Student: The target is the ribosomal processing cysteine protease Prp from Eubacteriales: MIIVEIYRNKMNDIEKFVIRGHSGYARAGSDIVCAAVSSVSQAAVLGLTEVLGLKIGLKIEEDSGFKGSGPYLECILPSDLDSNFREKANILLQTMFLTIKSIEEQYSEYVQILEQEV

The starting nanobody, numbered sequentially along its chain, is: QVQLVESGGGLVQAGGSLRLSCAASGFTYPIDFAYWYRQAPGKEREWVAAIIYRNNAQRYADSVKGRFTISRDNAKNTVYLQMNSLKPEDTAVYYCNVVTEVTRVDFDDYWGQGTQVTVSA

A model of the two together, with the target as the first chain:
């Protein structure tokens, strides 16, 4: 199961996301669900860092410990981001979310989205 | 020192029920999410259930929907997994996992030691 944790503010903007785990759909290298979620999330990160030039909080691990739960990606926006950059960042993040949501709808056994307001 | 202690595992016949508990202590921040995972011998650990603390929403793996219920008791700081209509394929070590806002950047991600569930035919 890939777990996607989405943190939204009161204006419904995405402030942070975490993606962790393996889908369990297929082996590494043949897992189209893992590849789809990974590609979409990495595109969002590149959009934030390389296109917008933002200094984001980013943590990437290939193995998140025991406890062997699989890869881990965490992304958090700067707390004092101005409204123009926040709007542009959220175009990228909402596009990422909607794409992962579409994957979840087709592969609900392998992807679950959890959303929380911060 | 944050601690998670799973309990309530054991041996049960197919069609039986068990209730797992995960007692959480030592947390200085609110819990955001709680999860149950399981690992059968020779298999990868798989997700079973999730609860979102803020709104009490629950999510389940398809293999356990309608049979398992995740819940919590904030007064006891405990997460539960009620397992009904148990099957031999439910045999695994069950782990609880708790996420707070301190793990990674601002949140902690904690795991318990696990509790064995064995379902005989």
């Amino acid at each position: 199961m890939i777990i996607v944790e989405i943190y939204r503010n009161k204006m419904n903007d995405i402030e942070k996301f975490v993606i962790r785990g393996h889908s369990g759909y297929a082996r590494a290298g043949s897992d189209i669900v893992c590849a789809a979620v990974s590609s979409v999330s990495q595109a969002a990160v590149l959009g934030l860092t390389e296109v917008l030039g933002l200094k984001i909080g980013l943590k990437i691990e290939e193995d998140s410990g025991f406890k062997g739960s699989g890869p881990y990606l965490e992304c958090i926006l700067p707390s004092d981001l101005d409204s123009n950059f926040r709007e542009k960042a959220n175009i990228l993040l909402q596009t990422m979310f909607l794409t992962i949501k579409s994957i979840e709808e087709q592969y609900s056994e392998y992807v679950q989205i959890l959303e929380q307001e911060v | 020192q944050v601690q998670l202690v799973e309990s309530g595992g054991g041996l049960v016949q197919a069609g039986g029920s068990l209730r797992l508990s995960c007692a959480a202590s030592g947390f200085t921040y609110p819990i955001d999410f709680a999860y149950w995972y399981r690992q059968a011998p020779g298999k990868e650990r798989e997700w079973v259930a999730a609860i979102i603390y803020r709104n009490n929403a629950q999510r389940y793996a398809d293999s356990v929907k309608g049979r398992f219920t995740i819940s919590r008791d904030n007064a006891k700081n405990t997460v539960y997994l009620q397992m009904n209509s148990l099957k031999p394929e439910d045999t695994a070590v069950y782990y609880c996992n708790v996420v707070t806002e301190v793990t990674r950047v601002d949140f902690d991600d904690y795991w318990g030691q696990g509790t064995q569930v064995t379902v005989s035919a």

All structures and binding outcomes here are computed predictions rather than measurements.

The first trial is I52A. Is predicted binding stronger or weaker?

Tutor: Much weaker. The binder's I52, in CDR2, rests against the target's L114, and with alanine there is no reliable bound model. Shortening the side chain probably removes useful hydrophobic contact. The starting design remains our baseline, the best so far, on which each trial builds.

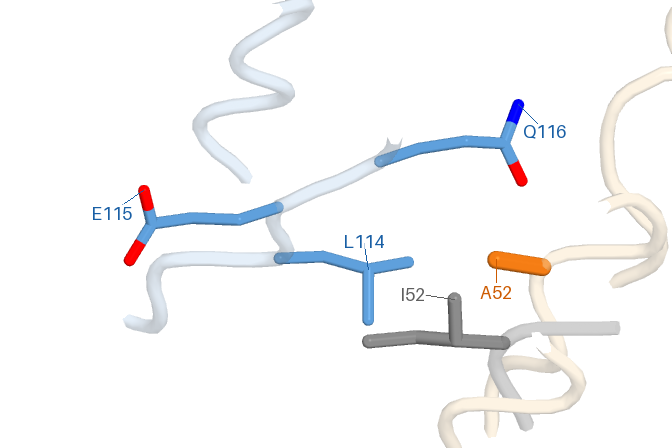
I52A near target L114, E115 and Q116, with the old side chain gray, the new one orange and target residues blue. These views use one predicted model apiece and draw its polar contacts as dashes; only those that persist from model to model count as bonds in the text.

Student: What would you expect N97G to do to binding, if anything?

Tutor: Probably weaken it greatly. N97, in CDR3, hydrogen-bonds to the target's R20, while the glycine variant cannot be placed with confidence. Glycine lacks the amide for that bond and may also loosen the base of the loop.

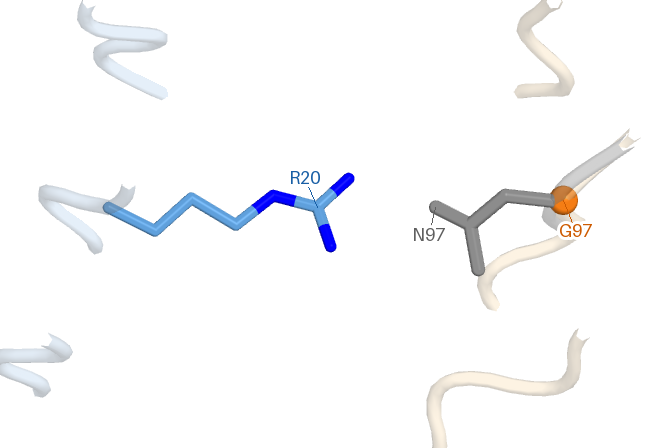
N97G overlaid on the baseline pose, beside target R20.

Student: Is D106I bad news for binding?

Tutor: Yes, predicted binding suffers badly. D106, in CDR3, has no consistent contact with the target, yet isoleucine there leaves the docking uncertain. The contacts don't explain this loss.

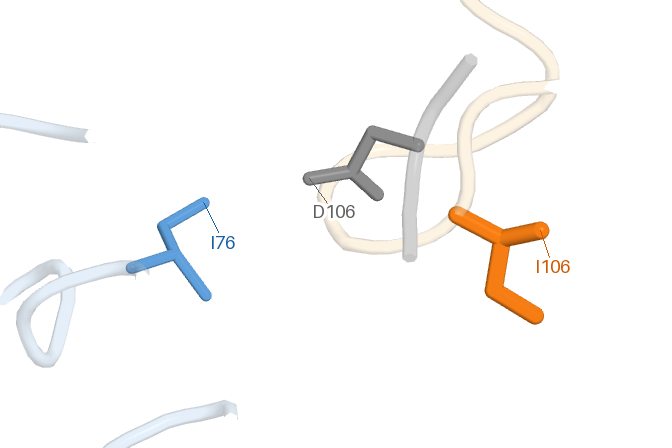
D106I overlaid on the baseline pose, near target I76.

Student: Pick the word for F107T: stronger or weaker?

Tutor: Stronger, by a large predicted margin. F107, in CDR3, has no steady partner, whereas threonine hydrogen-bonds to the target's K16 and makes backbone hydrogen bonds with its K59 and E74. Elsewhere, binder E101 gains a salt bridge to target K16, and binder D32 and R54 gain hydrogen bonds to target Y7 and Q116, respectively. The smaller residue may let the loop settle against the target's strands. This becomes the baseline.

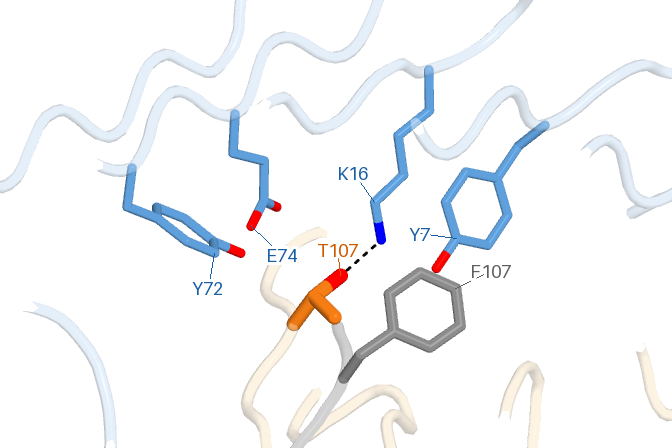
F107T among target Y7, K16, Y72 and E74.

Student: What should I expect from Y35R/Y53F/D109L?

Tutor: Probably much weaker binding. In the baseline, Y35 in CDR1 lies against target I3 and L114 and hydrogen-bonds to target E5. Y53 in CDR2 only grazes target Q116, as D109 in CDR3 does target R20. The variant has no dependable pose. Arginine may be a poor match for Y35's partly hydrophobic surroundings, but the three replacements can't be separated.

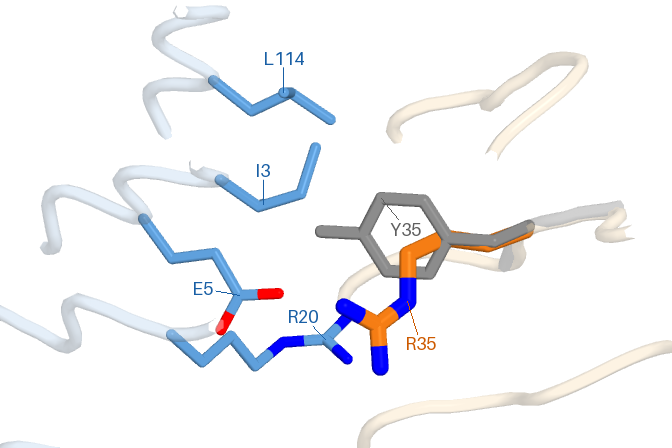
Y35R overlaid on the baseline pose, with target I3, E5, R20 and L114.

Student: Does V99F spell trouble?

Tutor: Yes, modelled binding drops sharply. V99, in CDR3, lightly brushes target E5, Y7 and R20. Phenylalanine presses against target E5, R20 and Y72, but the backbone hydrogen bonds made by binder T107 and R54 disappear. The ring seems to gain local contact by displacing other parts of the interface.

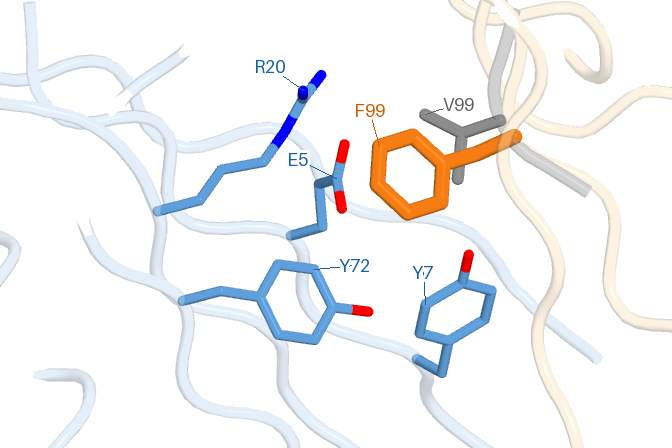
V99F with target E5, Y7, R20 and Y72.

Student: Stronger or weaker with I52T?

Tutor: Neither; the prediction is about equal. Threonine, branched like isoleucine, keeps the contact with target L114, which may be why it is tolerated where alanine is not. Binder Y53 gains a backbone hydrogen bond to target Q116, while binder D32 loses its bond to target Y7. The baseline keeps I52.

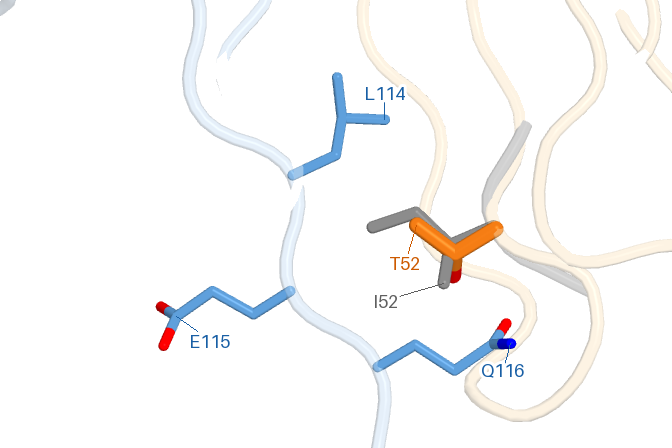
I52T beside target L114, E115 and Q116.

Student: What would V99A do to binding?

Tutor: Probably weaken it severely. Valine's contacts with target E5, Y7 and R20 are slight, yet alanine yields no convincing complex. Since phenylalanine also fares poorly, the position appears to need something close to valine's size.

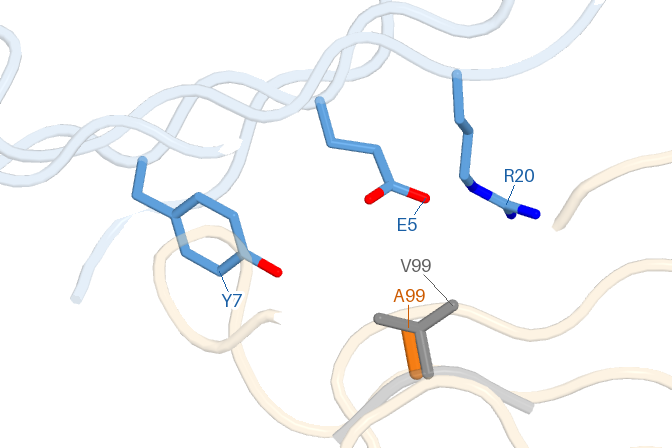
V99A overlaid on the baseline pose, with target E5, Y7 and R20.

Student: Is F33W/Y35L/E101Q bad news?

Tutor: Yes, a large loss is predicted. F33, in CDR1, sits against target E5, Y7, L114 and Q116. Tryptophan keeps those partners and adds a hydrogen bond to E5. Leucine at 35 loses tyrosine's bond to that glutamate and only skims target R20 and L114. In CDR3, Q101 trades the salt bridge with target K16 for contact with target Y7 and V118. Any of these could contribute.

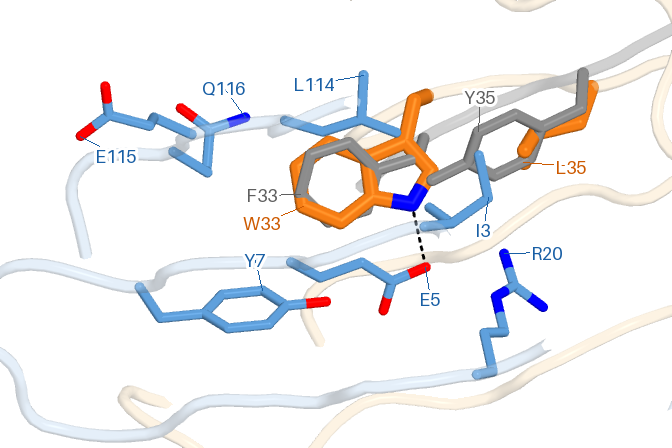
F33W and Y35L with target I3, E5, Y7, R20, L114 and Q116.

Student: And F33W alone: stronger or weaker?

Tutor: Far weaker in the prediction. Phenylalanine's broad contact gives way to a complex with no trustworthy arrangement, suggesting that the larger ring fits poorly. This replacement is harmful by itself, though that doesn't clear the other two.

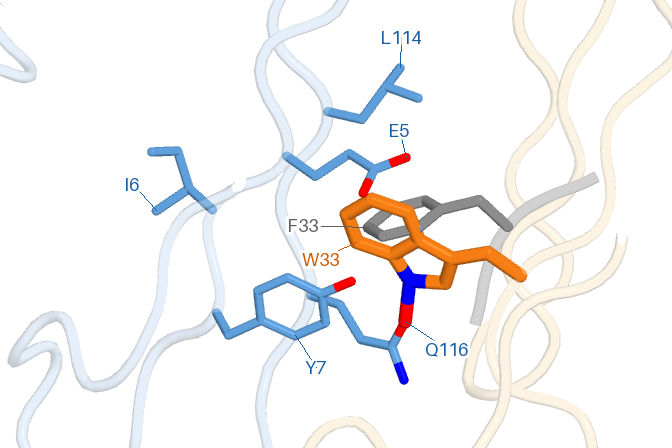
F33W with target E5, I6, Y7, L114 and Q116.

Student: What effect would you expect from T107Y?

Tutor: Probably a steep fall in binding. Tyrosine hydrogen-bonds to target E5 and lies against target K16, V18 and Y72, but threonine's bonds to target K16, K59 and E74 are gone. As with the original phenylalanine, an aromatic ring may keep the loop's backbone from settling.

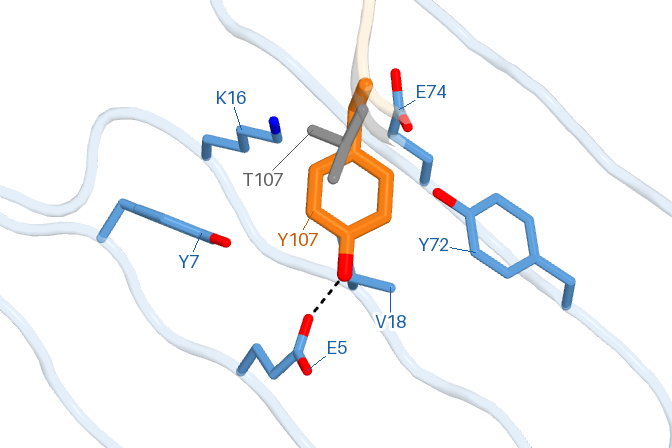
T107Y among target E5, K16, V18, Y72 and E74.

Student: Does N97Y hurt?

Tutor: Yes, predicted binding declines, though less than with glycine. Tyrosine still hydrogen-bonds to target R20 and also leans on it. However, binder D32 loses its bond to target Y7, and binder T107 loses its backbone bond to target K59 while gaining a bond to target E74. The extra bulk may shift the fit.

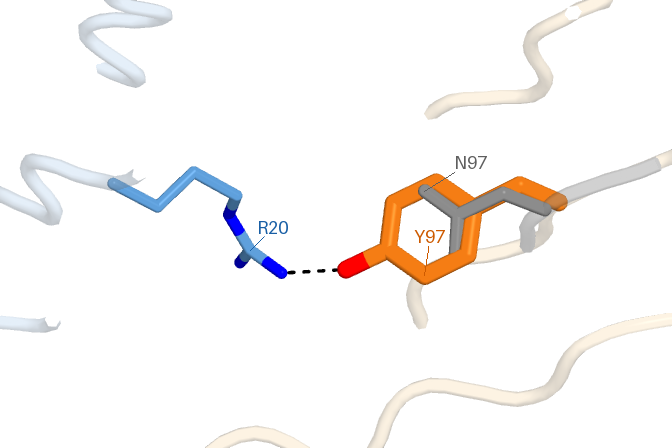
N97Y beside target R20.

Student: Which word fits I52H, stronger or weaker?

Tutor: Weaker, and the computed loss is large. Isoleucine covers target L114, whereas histidine gives no well-defined pose. Together with alanine and threonine, this suggests that a compact, branched side chain suits the spot.

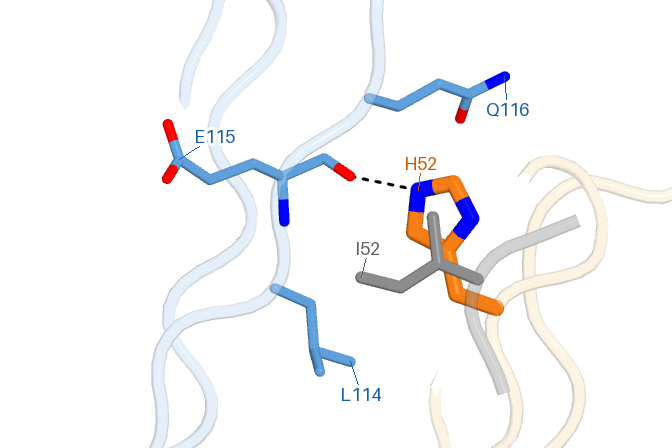
I52H near target L114, E115 and Q116.

Student: What would N56G/V105L/T107V do, if anything?

Tutor: Probably strengthen binding. Position 56, in CDR2, has no steady contact before or after. In CDR3, V105 grazes target E74 and I76, and leucine grazes only I76. V107 replaces threonine's hydrogen bonds with packing against target K16 and E74. Valine has threonine's shape and may suit the nonpolar stems of those charged residues, but no single replacement can take the credit. All three enter the baseline.

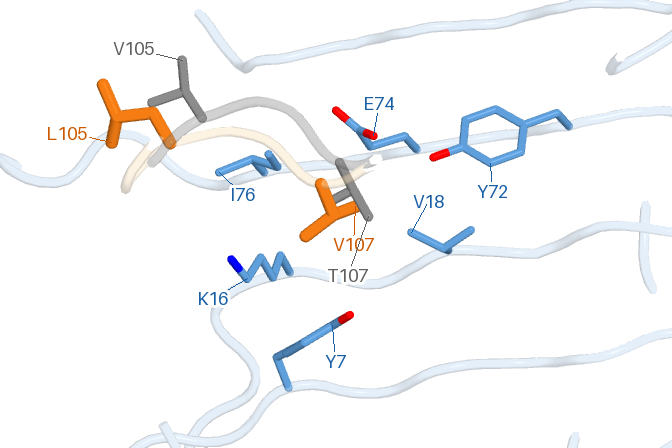
T107V and V105L with target K16, V18, E74 and I76.

Student: Is R54S bad news for binding?

Tutor: No, good news: predicted binding rises. R54, in CDR2, contacts target Q116 and hydrogen-bonds to the backbone of target E117. Serine keeps both interactions, nestles against E117, and adds backbone and side-chain hydrogen bonds with Q116. A short polar residue seems to allow a closer approach to this strand. S54 joins the baseline.

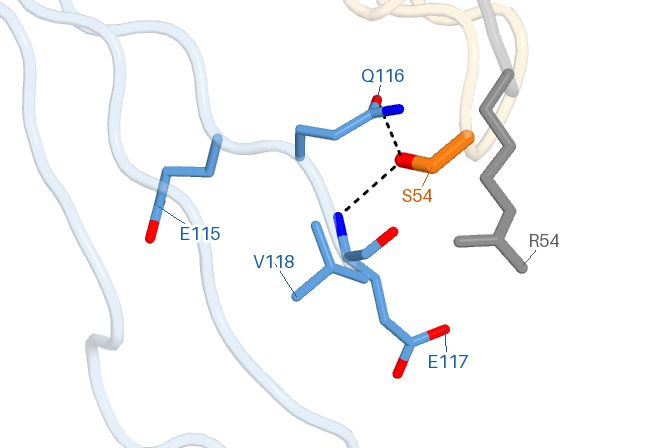
R54S along target E115, Q116, E117 and V118.

Student: Stronger or weaker for D32N?

Tutor: Weaker, as modelled. At this CDR1 position, both residues touch target Y7 and Q116 and hydrogen-bond to the latter. Elsewhere, binder F33 loses contact with target E115, while other contacts appear. Aspartate's charge may matter, but the contacts offer no clear explanation. D32 stays.

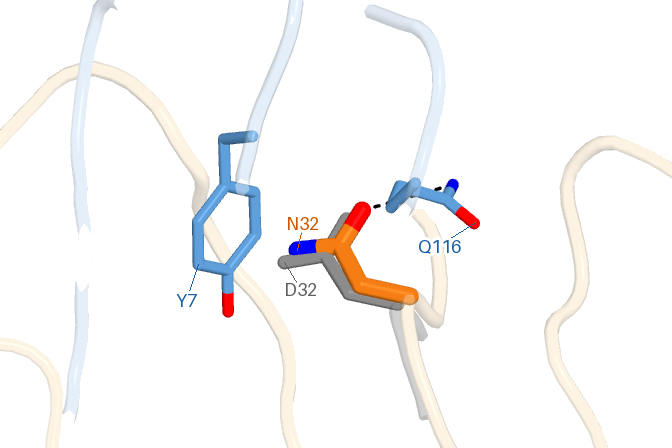
D32N beside target Y7 and Q116.

Student: What do you expect A57S to do?

Tutor: Probably nothing. Neither residue at this CDR2 position steadily engages the target, so the added hydroxyl has no evident partner there. The baseline is unchanged.

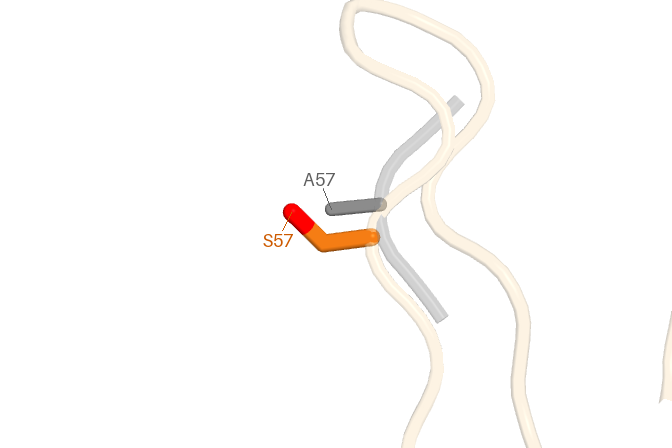
A57S, with no target residue close enough to be drawn.

Student: Is D109Y bad news?

Tutor: No, the prediction is neutral. D109 forms a salt bridge with target R20. Tyrosine instead hydrogen-bonds to target E5 and rests against target E5, R20 and Y72. The new contacts plausibly offset the lost charge pair, and the replacement is not carried forward.

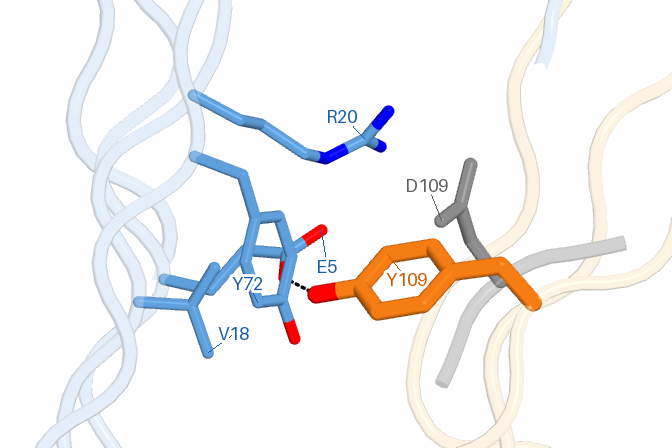
D109Y with target E5, V18, R20 and Y72.

Student: Which design is best overall?

Tutor: The one carrying R54S/N56G/V105L/F107V relative to the start. It has a confidently modelled interface and is predicted to bind far better than the starting nanobody.

Its sequence is: QVQLVESGGGLVQAGGSLRLSCAASGFTYPIDFAYWYRQAPGKEREWVAAIIYSNGAQRYADSVKGRFTISRDNAKNTVYLQMNSLKPEDTAVYYCNVVTEVTRLDVDDYWGQGTQVTVSA

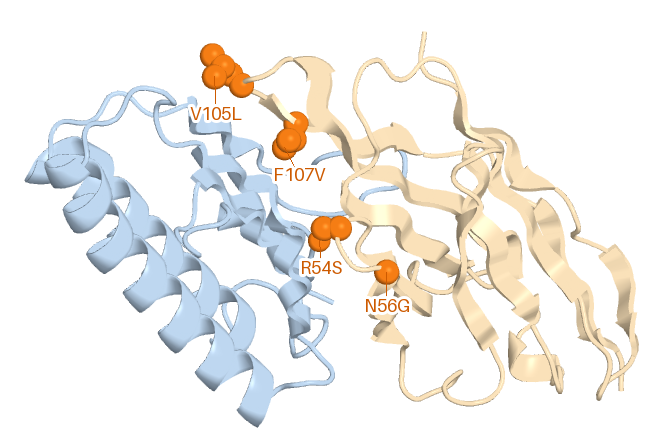
The final complex, with the target pale blue, the binder pale orange and the side chains that differ from the start as orange spheres.

Student: What does this target want from a binder?

Tutor: The predictions favor a close fit against its strands. Binder F33, Y35 and I52 gather around target L114, with Y35 also bonding to target E5, while framework W47 covers target M1, I3 and Q112. Keep those aromatics, and keep position 52 compact and branched.

Around that core, they favor short polar residues, D32 and S54, against target Q116, and N97 against target R20. Binder E101 and D109 pair with target K16 and R20, respectively, although tyrosine serves about equally at 109. In CDR3, small branched residues fare best: valine at 99, and valine or threonine at 107.

They argue against aromatic rings at 97, 99 or 107, tryptophan at 33 and histidine at 52, and against trimming 52 or 99 to alanine or 97 to glycine. They also prefer aspartate to asparagine at 32 and to isoleucine at 106. Added contact at one position is a poor trade when it disturbs backbone hydrogen bonds across the rest of the interface.